Client: What chemical problem does this site on the DUF1922 domain-containing protein from unclassified Candidatus Bathyarchaeota pose?

Consultant: It mixes polar loops with cysteines and greasy side chains, so a binder must cover the greasy parts while compensating any polar groups it strips of water. All structures and outcomes here are computed and still need experimental testing.

Client: The target is: MYLVIICHNCGQFLLAKTGQKTRRCPYCETRLVLDKAKKVAHTKTAQEASSVIRALKRKNSVGSL

My starting antibody Fv, numbered sequentially along each chain, is: VH: QVQLQESGGDLVKPGGSLRLSCAASGFTVSDHDMNWVRQAPGKGLEWLSSINHIPSEINYADSVKGRFTISRDNAKNSLYLQMNSLRAEDTAVYYCARTQIIYGTGTFLLYWGQGTLVTVSS VL: QSALTQPPSASGSPGQSVTISCTGTSSDVGKFNYVSWYQQHPGKAPKLMIYEVSKRPSGVPDRFSGSKSGNTASLTVSGLQAEDEADYFCSSLGSKGSWVFGGGTKLTVL

Here is the predicted structure of the unmutated complex.
């Protein structure tokens, strides 16, 4: 089982396995506590989680402010 | 319209204390990561402190840890910096800034106030 | 947190291009894409010009561009105009919401 979570420091989407307690963000190296992280999806496979991440990035991909 | 306005800068003697305020409009302070950044005259920018939204967390640069305290008042929609044990090297323009996060894209300091001058001198 | 290294000054004539460097390490600039550039006119607050190495906020002209190679990020200002005369700072995001800045580059338009 996989989670799609948001890094609170850099805002990137990333995947983690269920049952892990912490995860280092691969984008900014902030240590995330998974119980406290914002979770946006649960999936059975890592491939499904990656697909969810791509879709979320497409939805949020406005580069404008 | 997002706006930030600092106030409370003054001339103080070394060892003194001062409290800076940052009034926010156009957004709710407690919903965002907020920062203090300073700039000594003729020098670069130095990040000092943040008060984060989720998780709720406060961080300080080593140069001010133990002397400065960041806080916010949700009723007044304001950010504060309590500065104690002031030194000549704390002389600077002090800015408040809001972190902007666009999930899956990026994070940056988008909104800045105009700054308030603190002078620490005998 | 490590400081980022910028040249203290840069200059160019109107209409020319100028590139300002920002050098970090393989542990920050070389590893991550969280380089931002800020413009600051005298007496004014910093203004975000570039984020995530090369992206422009709305309202920043496309003559401002950013790039990165190895441990060095670059800001290029093409078609130089008088109002581009300002201080320019690079930054990198640290952990826990912290920010690290370069020492700044004073850009002079000749």
């Amino acid at each position: 089982m996989y989670l799609v979570i948001i890094c609170h420091n850099c805002g990137q989407f990333l995947l983690a396995k269920t049952g892990q307690k912490t995860r280092r963000c691969p984008y900014c190296e902030t240590r995330l506590v998974l119980d406290k992280a914002k979770k946006v999806a649960h999936t059975k496979t890592a491939q499904e989680a990656s697909s969810v991440i791509r879709a979320l990035k497409r939805k949020n991909s406005v580069g404008s402010l | 319209q997002v706006q930030l306005q600092e106030s409370g800068g003054d001339l103080v003697k070394p060892g003194g204390s001062l409290r800076l305020s940052c009034a926010a409009s156009g957004f709710t302070v407690s919903d965002h990561d907020m920062n203090w950044v300073r700039q000594a005259p003729g020098k670069g920018l130095e990040w000092l402190s943040s008060i984060n939204h989720i998780p709720s967390e406060i961080n300080y640069a080593d140069s001010v840890k133990g002397r400065f305290t960041i806080s916010r008042d949700n009723a007044k929609n304001s950010l504060y910096l309590q500065m104690n044990s002031l030194r000549a090297e704390d002389t600077a323009v002090y800015y408040c800034a809001r972190t902007q996060i666009i999930y899956g894209t990026g994070t940056f300091l988008l909104y800045w106030g105009q700054g308030t001058l603190v002078t620490v001198s005998s | 947190q490590s400081a980022l290294t910028q040249p203290p000054s840069a200059s160019g004539s109107p209409g020319q291009s100028v590139t300002i460097s920002c050098t970090g390490t393989s542990s920050d600039v070389g590893k991550f894409n969280y380089v931002s550039w800020y413009q600051q006119h005298p007496g004014k607050a910093p203004k975000l010009m570039i984020y995530e190495v090369s992206k422009r906020p709305s309202g920043v002209p496309d003559r401002f561009s950013g790039s990165k190679s190895g441990n060095t990020a670059s800001l290029t200002v093409s078609g130089l105009q008088a109002e581009d005369e300002a201080d320019y700072f690079c930054s990198s995001l640290g952990s826990k919401g912290s920010w690290v800045f370069g020492g700044g580059t004073k850009l002079t338009v000749l």

It has no reliable docking position, so its contacts are unknown. Does changing heavy-chain isoleucine 102 to threonine, heavy-chain glycine 106 to phenylalanine and light-chain leucine 93 to phenylalanine make it less sticky?

Consultant: Yes, less sticky in the prediction. This candidate also fails to dock convincingly, so contacts cannot explain why.

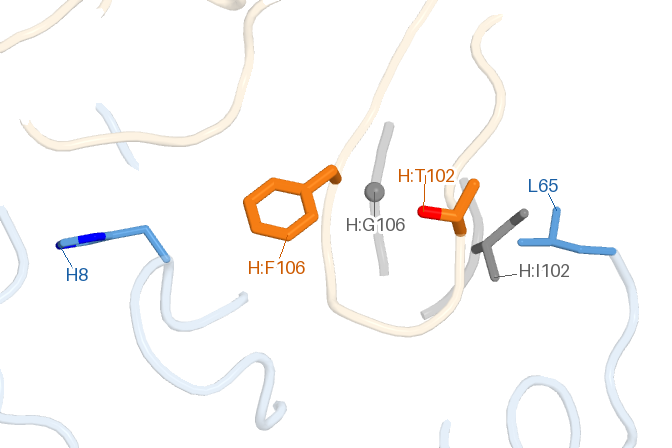
Heavy-chain isoleucine 102 to threonine and glycine 106 to phenylalanine near target His8 and Leu65, with the old binder laid onto the new pose (old side chains gray, new orange, target blue). Here and below, any dashes link polar atoms that lie close in one sampled model; a bond that most other predictions lack is treated as absent in the text.

Client: Heavy-chain glycine 104 to alanine, in CDR-H3, again with no known contacts: good idea or bad?

Consultant: Bad idea; predicted binding drops. The added methyl may restrict the loop, but the placement remains too uncertain to tell.

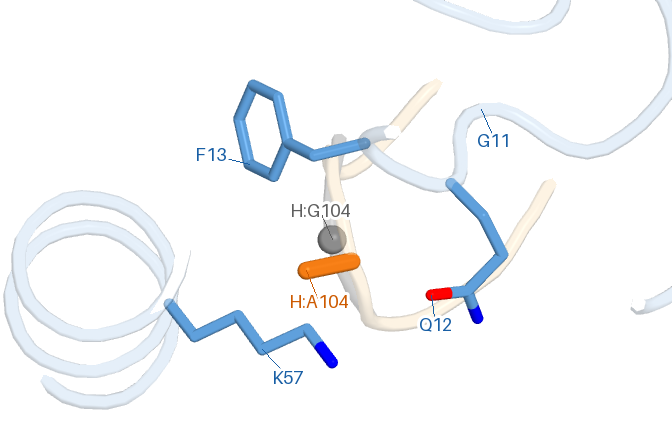
Heavy-chain glycine 104 to alanine, with target Gly11, Gln12, Phe13 and Lys57.

Client: Take heavy-chain isoleucine 101 to leucine, light-chain phenylalanine 32 to tryptophan and light-chain serine 95 to methionine. Does that retain, exceed or fall short of the starting binding?

Consultant: It is predicted to fall short, still without a trustworthy pose to interpret.

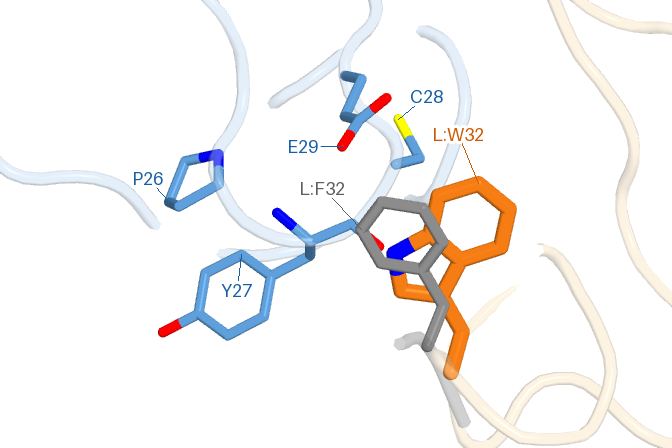
Light-chain phenylalanine 32 to tryptophan, with target Pro26, Tyr27, Cys28 and Glu29.

Client: Is the binder stronger or weaker with heavy-chain threonine 99 to arginine, in CDR-H3, and light-chain tyrosine 51 to threonine, in the framework?

Consultant: Stronger, as modelled, making this the best design so far. A credible pose appears, with Arg99 lying against target Asn9 and hydrogen-bonding to the backbone of His8 and Asn9. Arginine's long reach and hydrogen-bond donors plausibly suit exposed carbonyls. Thr51 makes no consistent contact, but either replacement could contribute.

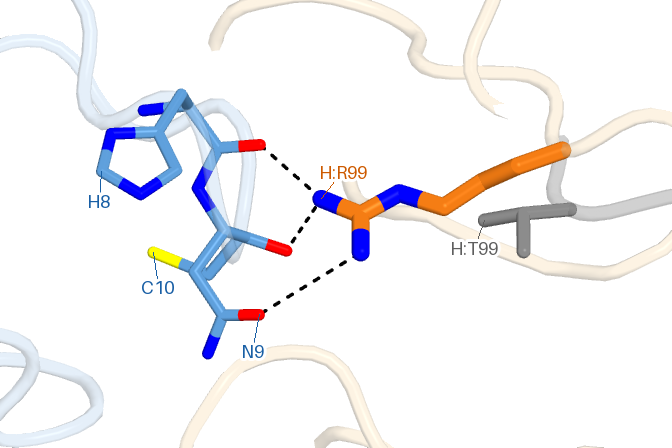
Heavy-chain threonine 99 to arginine, with target His8, Asn9 and Cys10.

Client: Light-chain Tyr34, in CDR-L1, rests on target Cys10, Tyr27 and Cys28 and hydrogen-bonds to Tyr27's backbone. Does tyrosine 34 to phenylalanine give a poorer binder?

Consultant: No, a better one by prediction, and we keep it. The ring holds the same neighbours without the hydrogen bond. Perhaps that bond never repaid the cost of burying a hydroxyl.

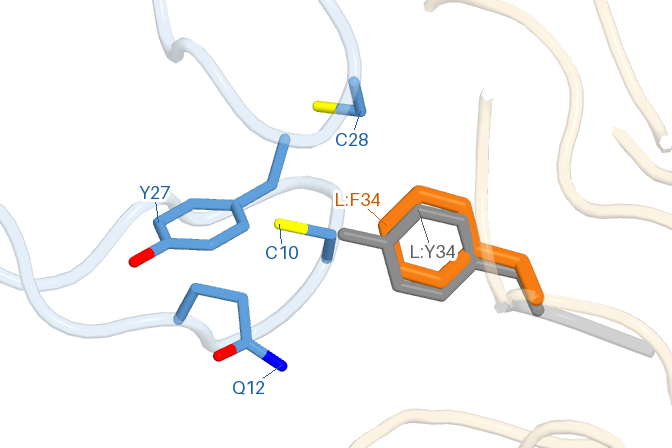
Light-chain tyrosine 34 to phenylalanine, with target Cys10, Gln12, Tyr27 and Cys28.

Client: Heavy-chain Gly104 forms a backbone-to-backbone hydrogen bond with target Gly11, heavy-chain Thr107 touches Cys10, and light-chain Pro57 touches Leu65. Do glycine 104 to tryptophan, threonine 107 to valine and proline 57 to phenylalanine reduce stickiness?

Consultant: Yes, the computed loss is large, and reliable docking disappears. Tryptophan may prevent the backbones from approaching, though the other replacements could share the blame.

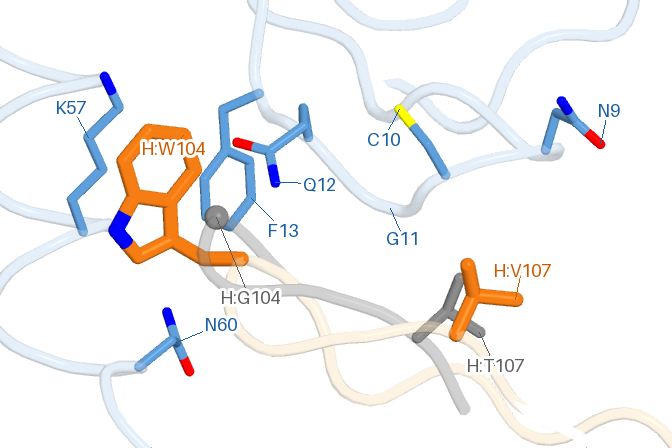
Heavy-chain glycine 104 to tryptophan and threonine 107 to valine, with target Cys10, Gly11, Gln12 and Phe13.

Client: Heavy-chain Gly106 grazes target Cys10 and Gln12, light-chain Leu93 sits against Asn9 and Cys10, and light-chain Lys96 skims Asn9. Are glycine 106 to proline, leucine 93 to glycine and lysine 96 to leucine a good idea?

Consultant: A bad one; expected binding plunges and the pose becomes uncertain. Proline could distort CDR-H3, or losing leucine could leave a gap; this candidate cannot separate them.

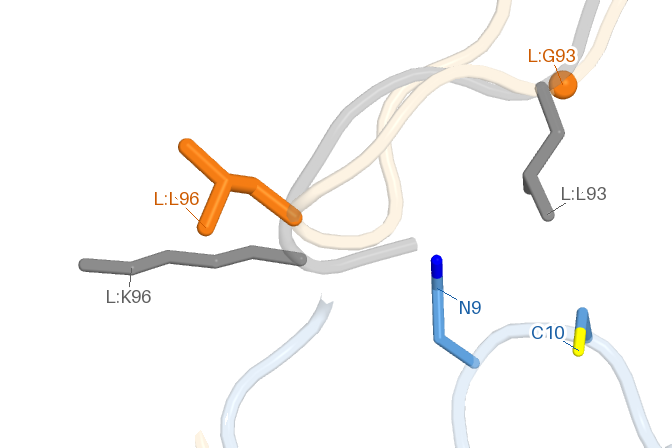
Light-chain lysine 96 to leucine and leucine 93 to glycine, with target Asn9 and Cys10.

Client: Heavy-chain Ile102 leans on target Leu65. Does isoleucine 102 to alanine retain, exceed or fall short of the best design so far?

Consultant: It falls short in the model. Alanine only brushes target Gly11, although heavy-chain Thr105 gains contact with Val62. Reaching Leu65 probably takes a larger greasy side chain.

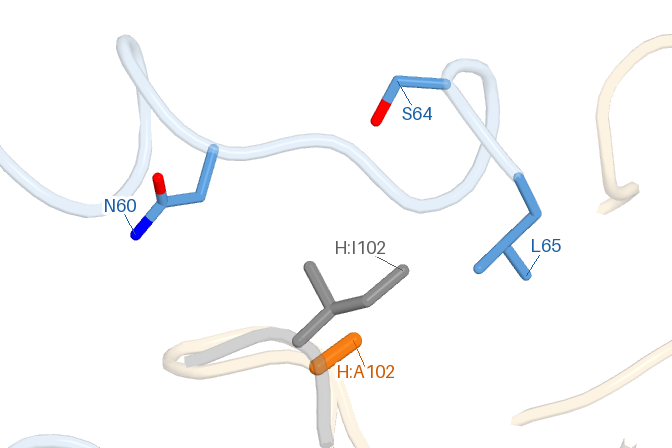
Heavy-chain isoleucine 102 to alanine, with target Asn60, Ser64 and Leu65.

Client: Heavy-chain Pro55, in CDR-H2, touches target His8. Stronger or weaker with proline 55 to leucine?

Consultant: Neither; predicted binding is about equal, so proline stays. Leucine also meets His8, as do heavy-chain Ile54 and, through a backbone hydrogen bond, Asn52. Heavy-chain Tyr103 adds target Gly11. Extra contacts need not bring a gain.

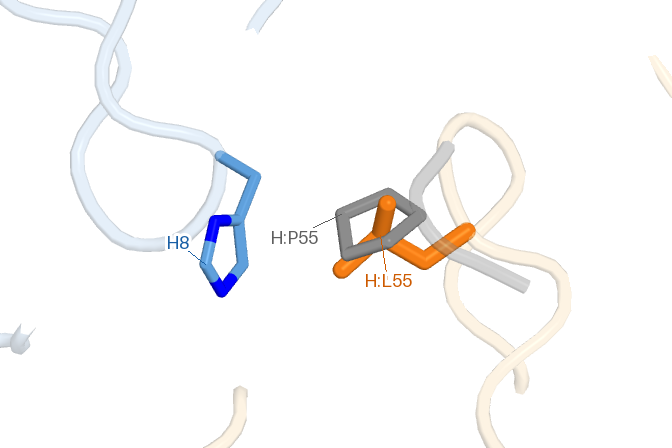
Heavy-chain proline 55 to leucine, with target His8.

Client: Heavy-chain Tyr103 lies against target Ile6 and Phe13, and its backbone hydrogen-bonds to Asn60. Does tyrosine 103 to phenylalanine give a poorer binder?

Consultant: Yes, a poorer predicted binder. Those contacts survive, the ring adds target Lys38, and heavy-chain Leu110 and light-chain Ser58 gain contacts, so the loss is unexplained. Removing a hydroxyl evidently has different effects at different positions.

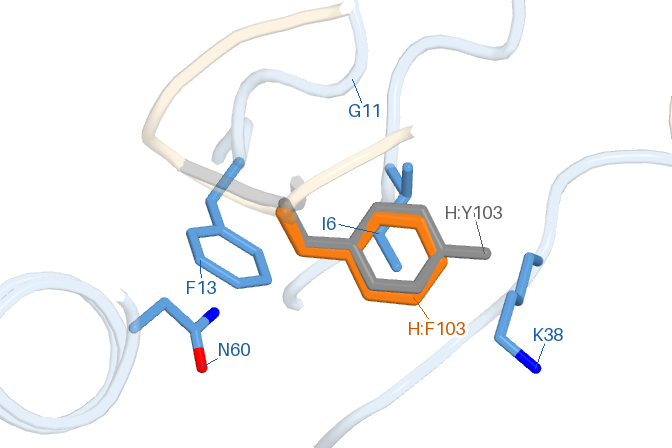
Heavy-chain tyrosine 103 to phenylalanine, with target Ile6, Gly11, Phe13, Lys38 and Asn60.

Client: Heavy-chain Asp33, in CDR-H1, has no lasting target contact. Does aspartate 33 to isoleucine make the binder less sticky?

Consultant: No, it is predicted to be stickier, and we carry it forward. Isoleucine just reaches target His8. Heavy-chain Arg99 gains a hydrogen bond to Asn9, heavy-chain Tyr103 meets Gly11, and light-chain Ser58 bonds to Leu65's backbone as light-chain Pro57 lets go. Removing a nearby negative charge may free Arg99 for the target.

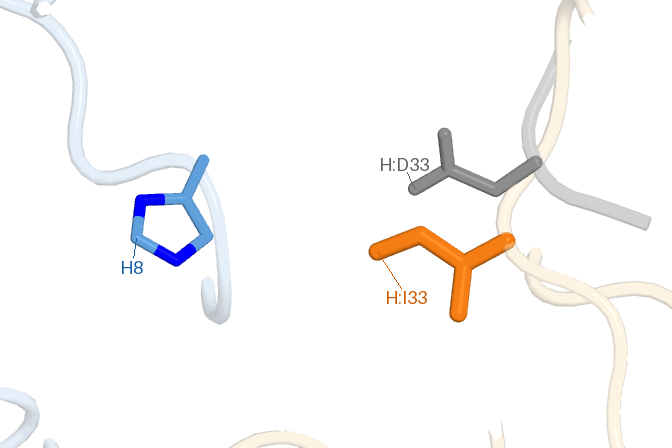
Heavy-chain aspartate 33 to isoleucine, with target His8.

Client: Heavy-chain Glu57 hydrogen-bonds to target His8, heavy-chain Ile101 skims His8 through Gly11, and light-chain Asn33 has no regular partner. Glutamate 57 to tyrosine, isoleucine 101 to threonine and asparagine 33 to lysine: good idea or bad?

Consultant: Good idea; computed affinity rises, and this becomes the best design so far. Tyr57 grazes His8, and Thr101 grazes Cys10 and Gly11. Lys33 lies along target Tyr27 and hydrogen-bonds to Pro26's backbone. Light-chain Phe34 adds Gln12, while light-chain Phe32 and Ser58 lose contacts. Lysine's reach may help, but the replacements share the credit.

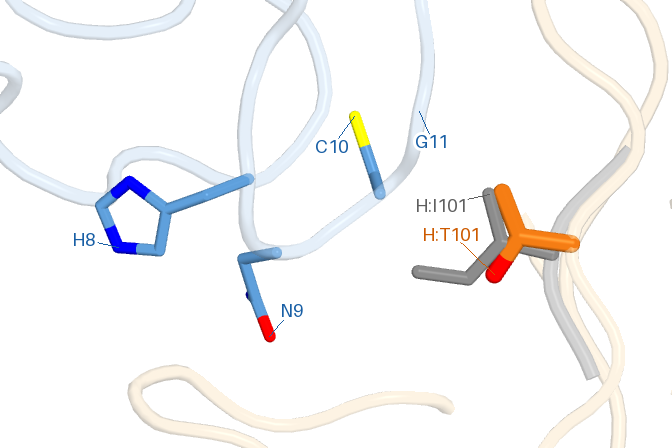
Heavy-chain isoleucine 101 to threonine, with target His8, Asn9, Cys10 and Gly11.

Client: Heavy-chain Arg99 and Gly104 bond to the target backbone at Asn9 and Gly11, respectively. Do arginine 99 to isoleucine and glycine 104 to threonine retain, exceed or fall short of that binding?

Consultant: They fall far short in the prediction, with no dependable docking. Isoleucine's side chain cannot donate a hydrogen bond, and threonine may crowd the backbone pairing.

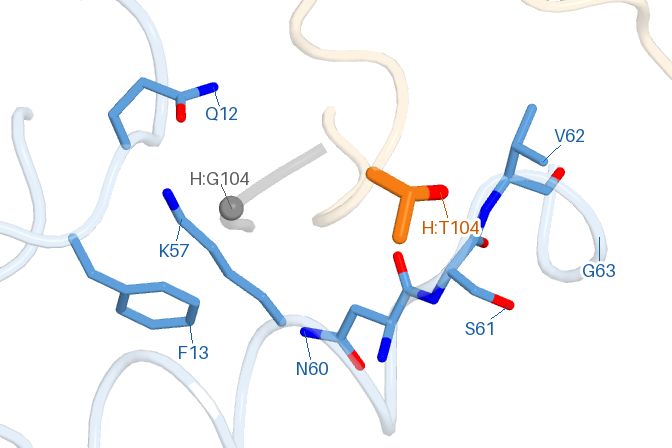
Heavy-chain glycine 104 to threonine, laid onto the earlier design's pose, with target Gln12, Phe13, Lys57 and Asn60.

Client: Heavy-chain Ile54 lightly touches target His8, and Gly104 pairs with target Gly11. Stronger or weaker with isoleucine 54 to glutamate and glycine 104 to aspartate?

Consultant: Much weaker, as modelled, and no convincing pose remains. Burying new charges could be costly, as could any side chain at 104.

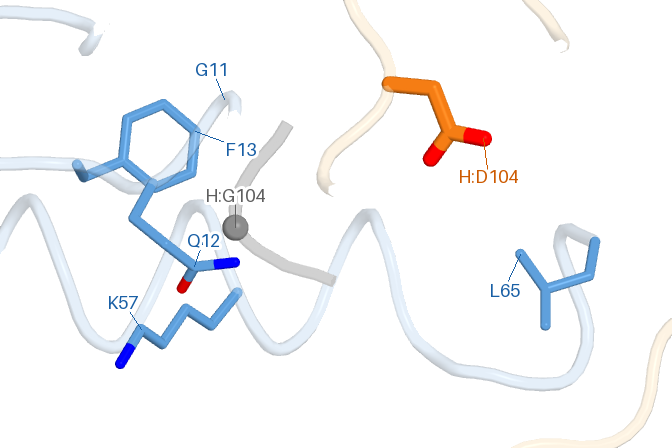
Heavy-chain glycine 104 to aspartate, laid onto the earlier design's pose, with target Gly11, Gln12, Phe13 and Lys57.

Client: Light-chain Thr51 only brushes target Leu65. Does reverting threonine 51 to tyrosine give a poorer binder?

Consultant: Yes, a far poorer one by prediction. Tyrosine grazes target Ser64, and light-chain Phe32 gains Tyr27 and Cys28. This isolates threonine's value, which contacts alone don't explain; it may leave room for the target's C-terminal end.

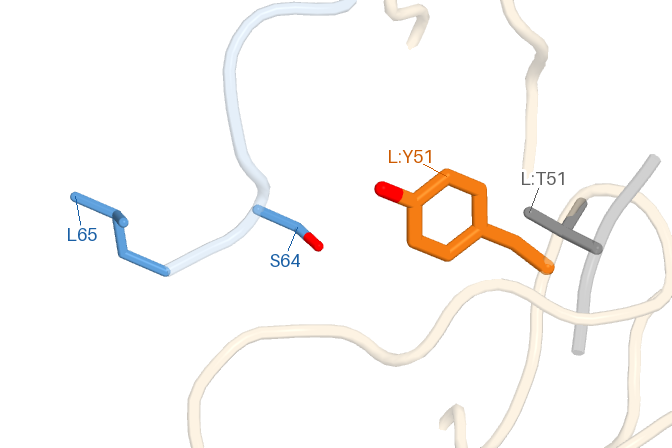
Light-chain threonine 51 to tyrosine, with target Ser64 and Leu65.

Client: Light-chain Lys55, in CDR-L2, rests against target Val62. Does lysine 55 to proline reduce stickiness?

Consultant: Yes, sharply, in the model. Proline still touches Val62, but the binder shifts. Despite new contacts elsewhere, heavy-chain Tyr103 loses target Gly11 and its hydrogen bond to Asn60. Proline's rigidity may reshape the loop and displace the interface.

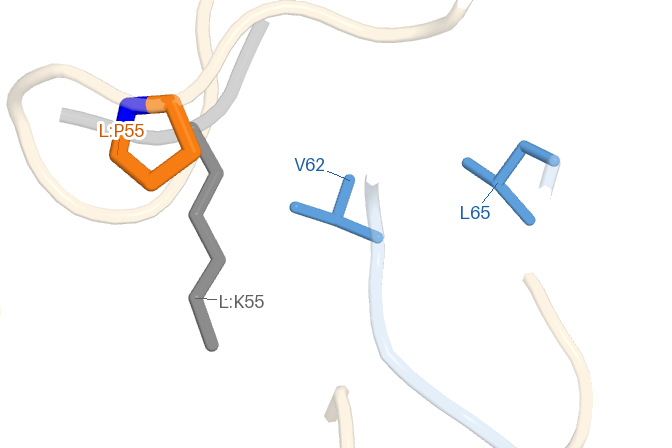
Light-chain lysine 55 to proline, with target Val62 and Leu65.

Client: Which design is best overall?

Consultant: The one carrying heavy-chain Ile33, Tyr57, Arg99 and Thr101 with light-chain Lys33, Phe34 and Thr51. It is predicted to bind far better than the start, with moderate confidence in its interface.

Its sequence is: VH: QVQLQESGGDLVKPGGSLRLSCAASGFTVSDHIMNWVRQAPGKGLEWLSSINHIPSYINYADSVKGRFTISRDNAKNSLYLQMNSLRAEDTAVYYCARRQTIYGTGTFLLYWGQGTLVTVSS VL: QSALTQPPSASGSPGQSVTISCTGTSSDVGKFKFVSWYQQHPGKAPKLMITEVSKRPSGVPDRFSGSKSGNTASLTVSGLQAEDEADYFCSSLGSKGSWVFGGGTKLTVL

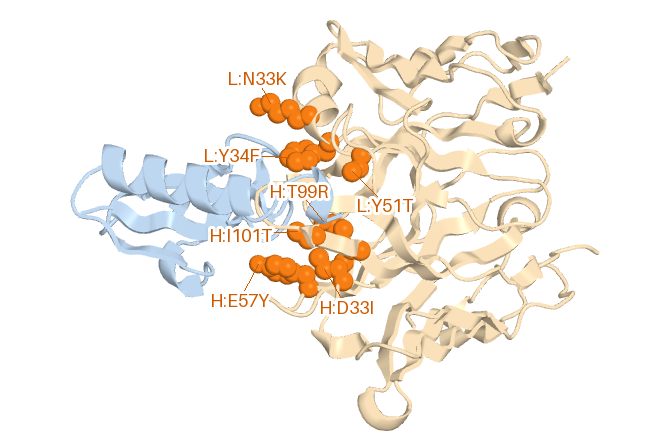
The whole final complex, with the target pale blue, the binder pale orange and side chains that differ from the start as orange spheres.

Client: What does this target want from a binder?

Consultant: The predictions favor hydrogen bonds to its backbone, flanked by nonpolar contact. In the heavy chain, that means long, donating Arg99 at target Asn9, bare Gly104 at Gly11, and Thr105 at Asn60. Tyr103 covers Ile6 and Phe13, greasy Ile102 and Phe108 meet Leu65, and Thr107 touches Cys10. Isoleucine suits position 33 better than aspartate.

In the light chain, they favor Phe34's plain ring against target Cys10 and Tyr27, Lys33 reaching Pro26, Leu93 beside Asn9 and Cys10, and Lys55 at Val62. The backbones of Gly94 and Gly97 also bond to Asn9.

They disfavor shrinking heavy-chain Ile102, removing heavy-chain Tyr103's hydroxyl, and placing tyrosine at light-chain 51 or proline at light-chain 55. Every candidate replacing heavy-chain Gly104 also fares worse, although only alanine is examined alone.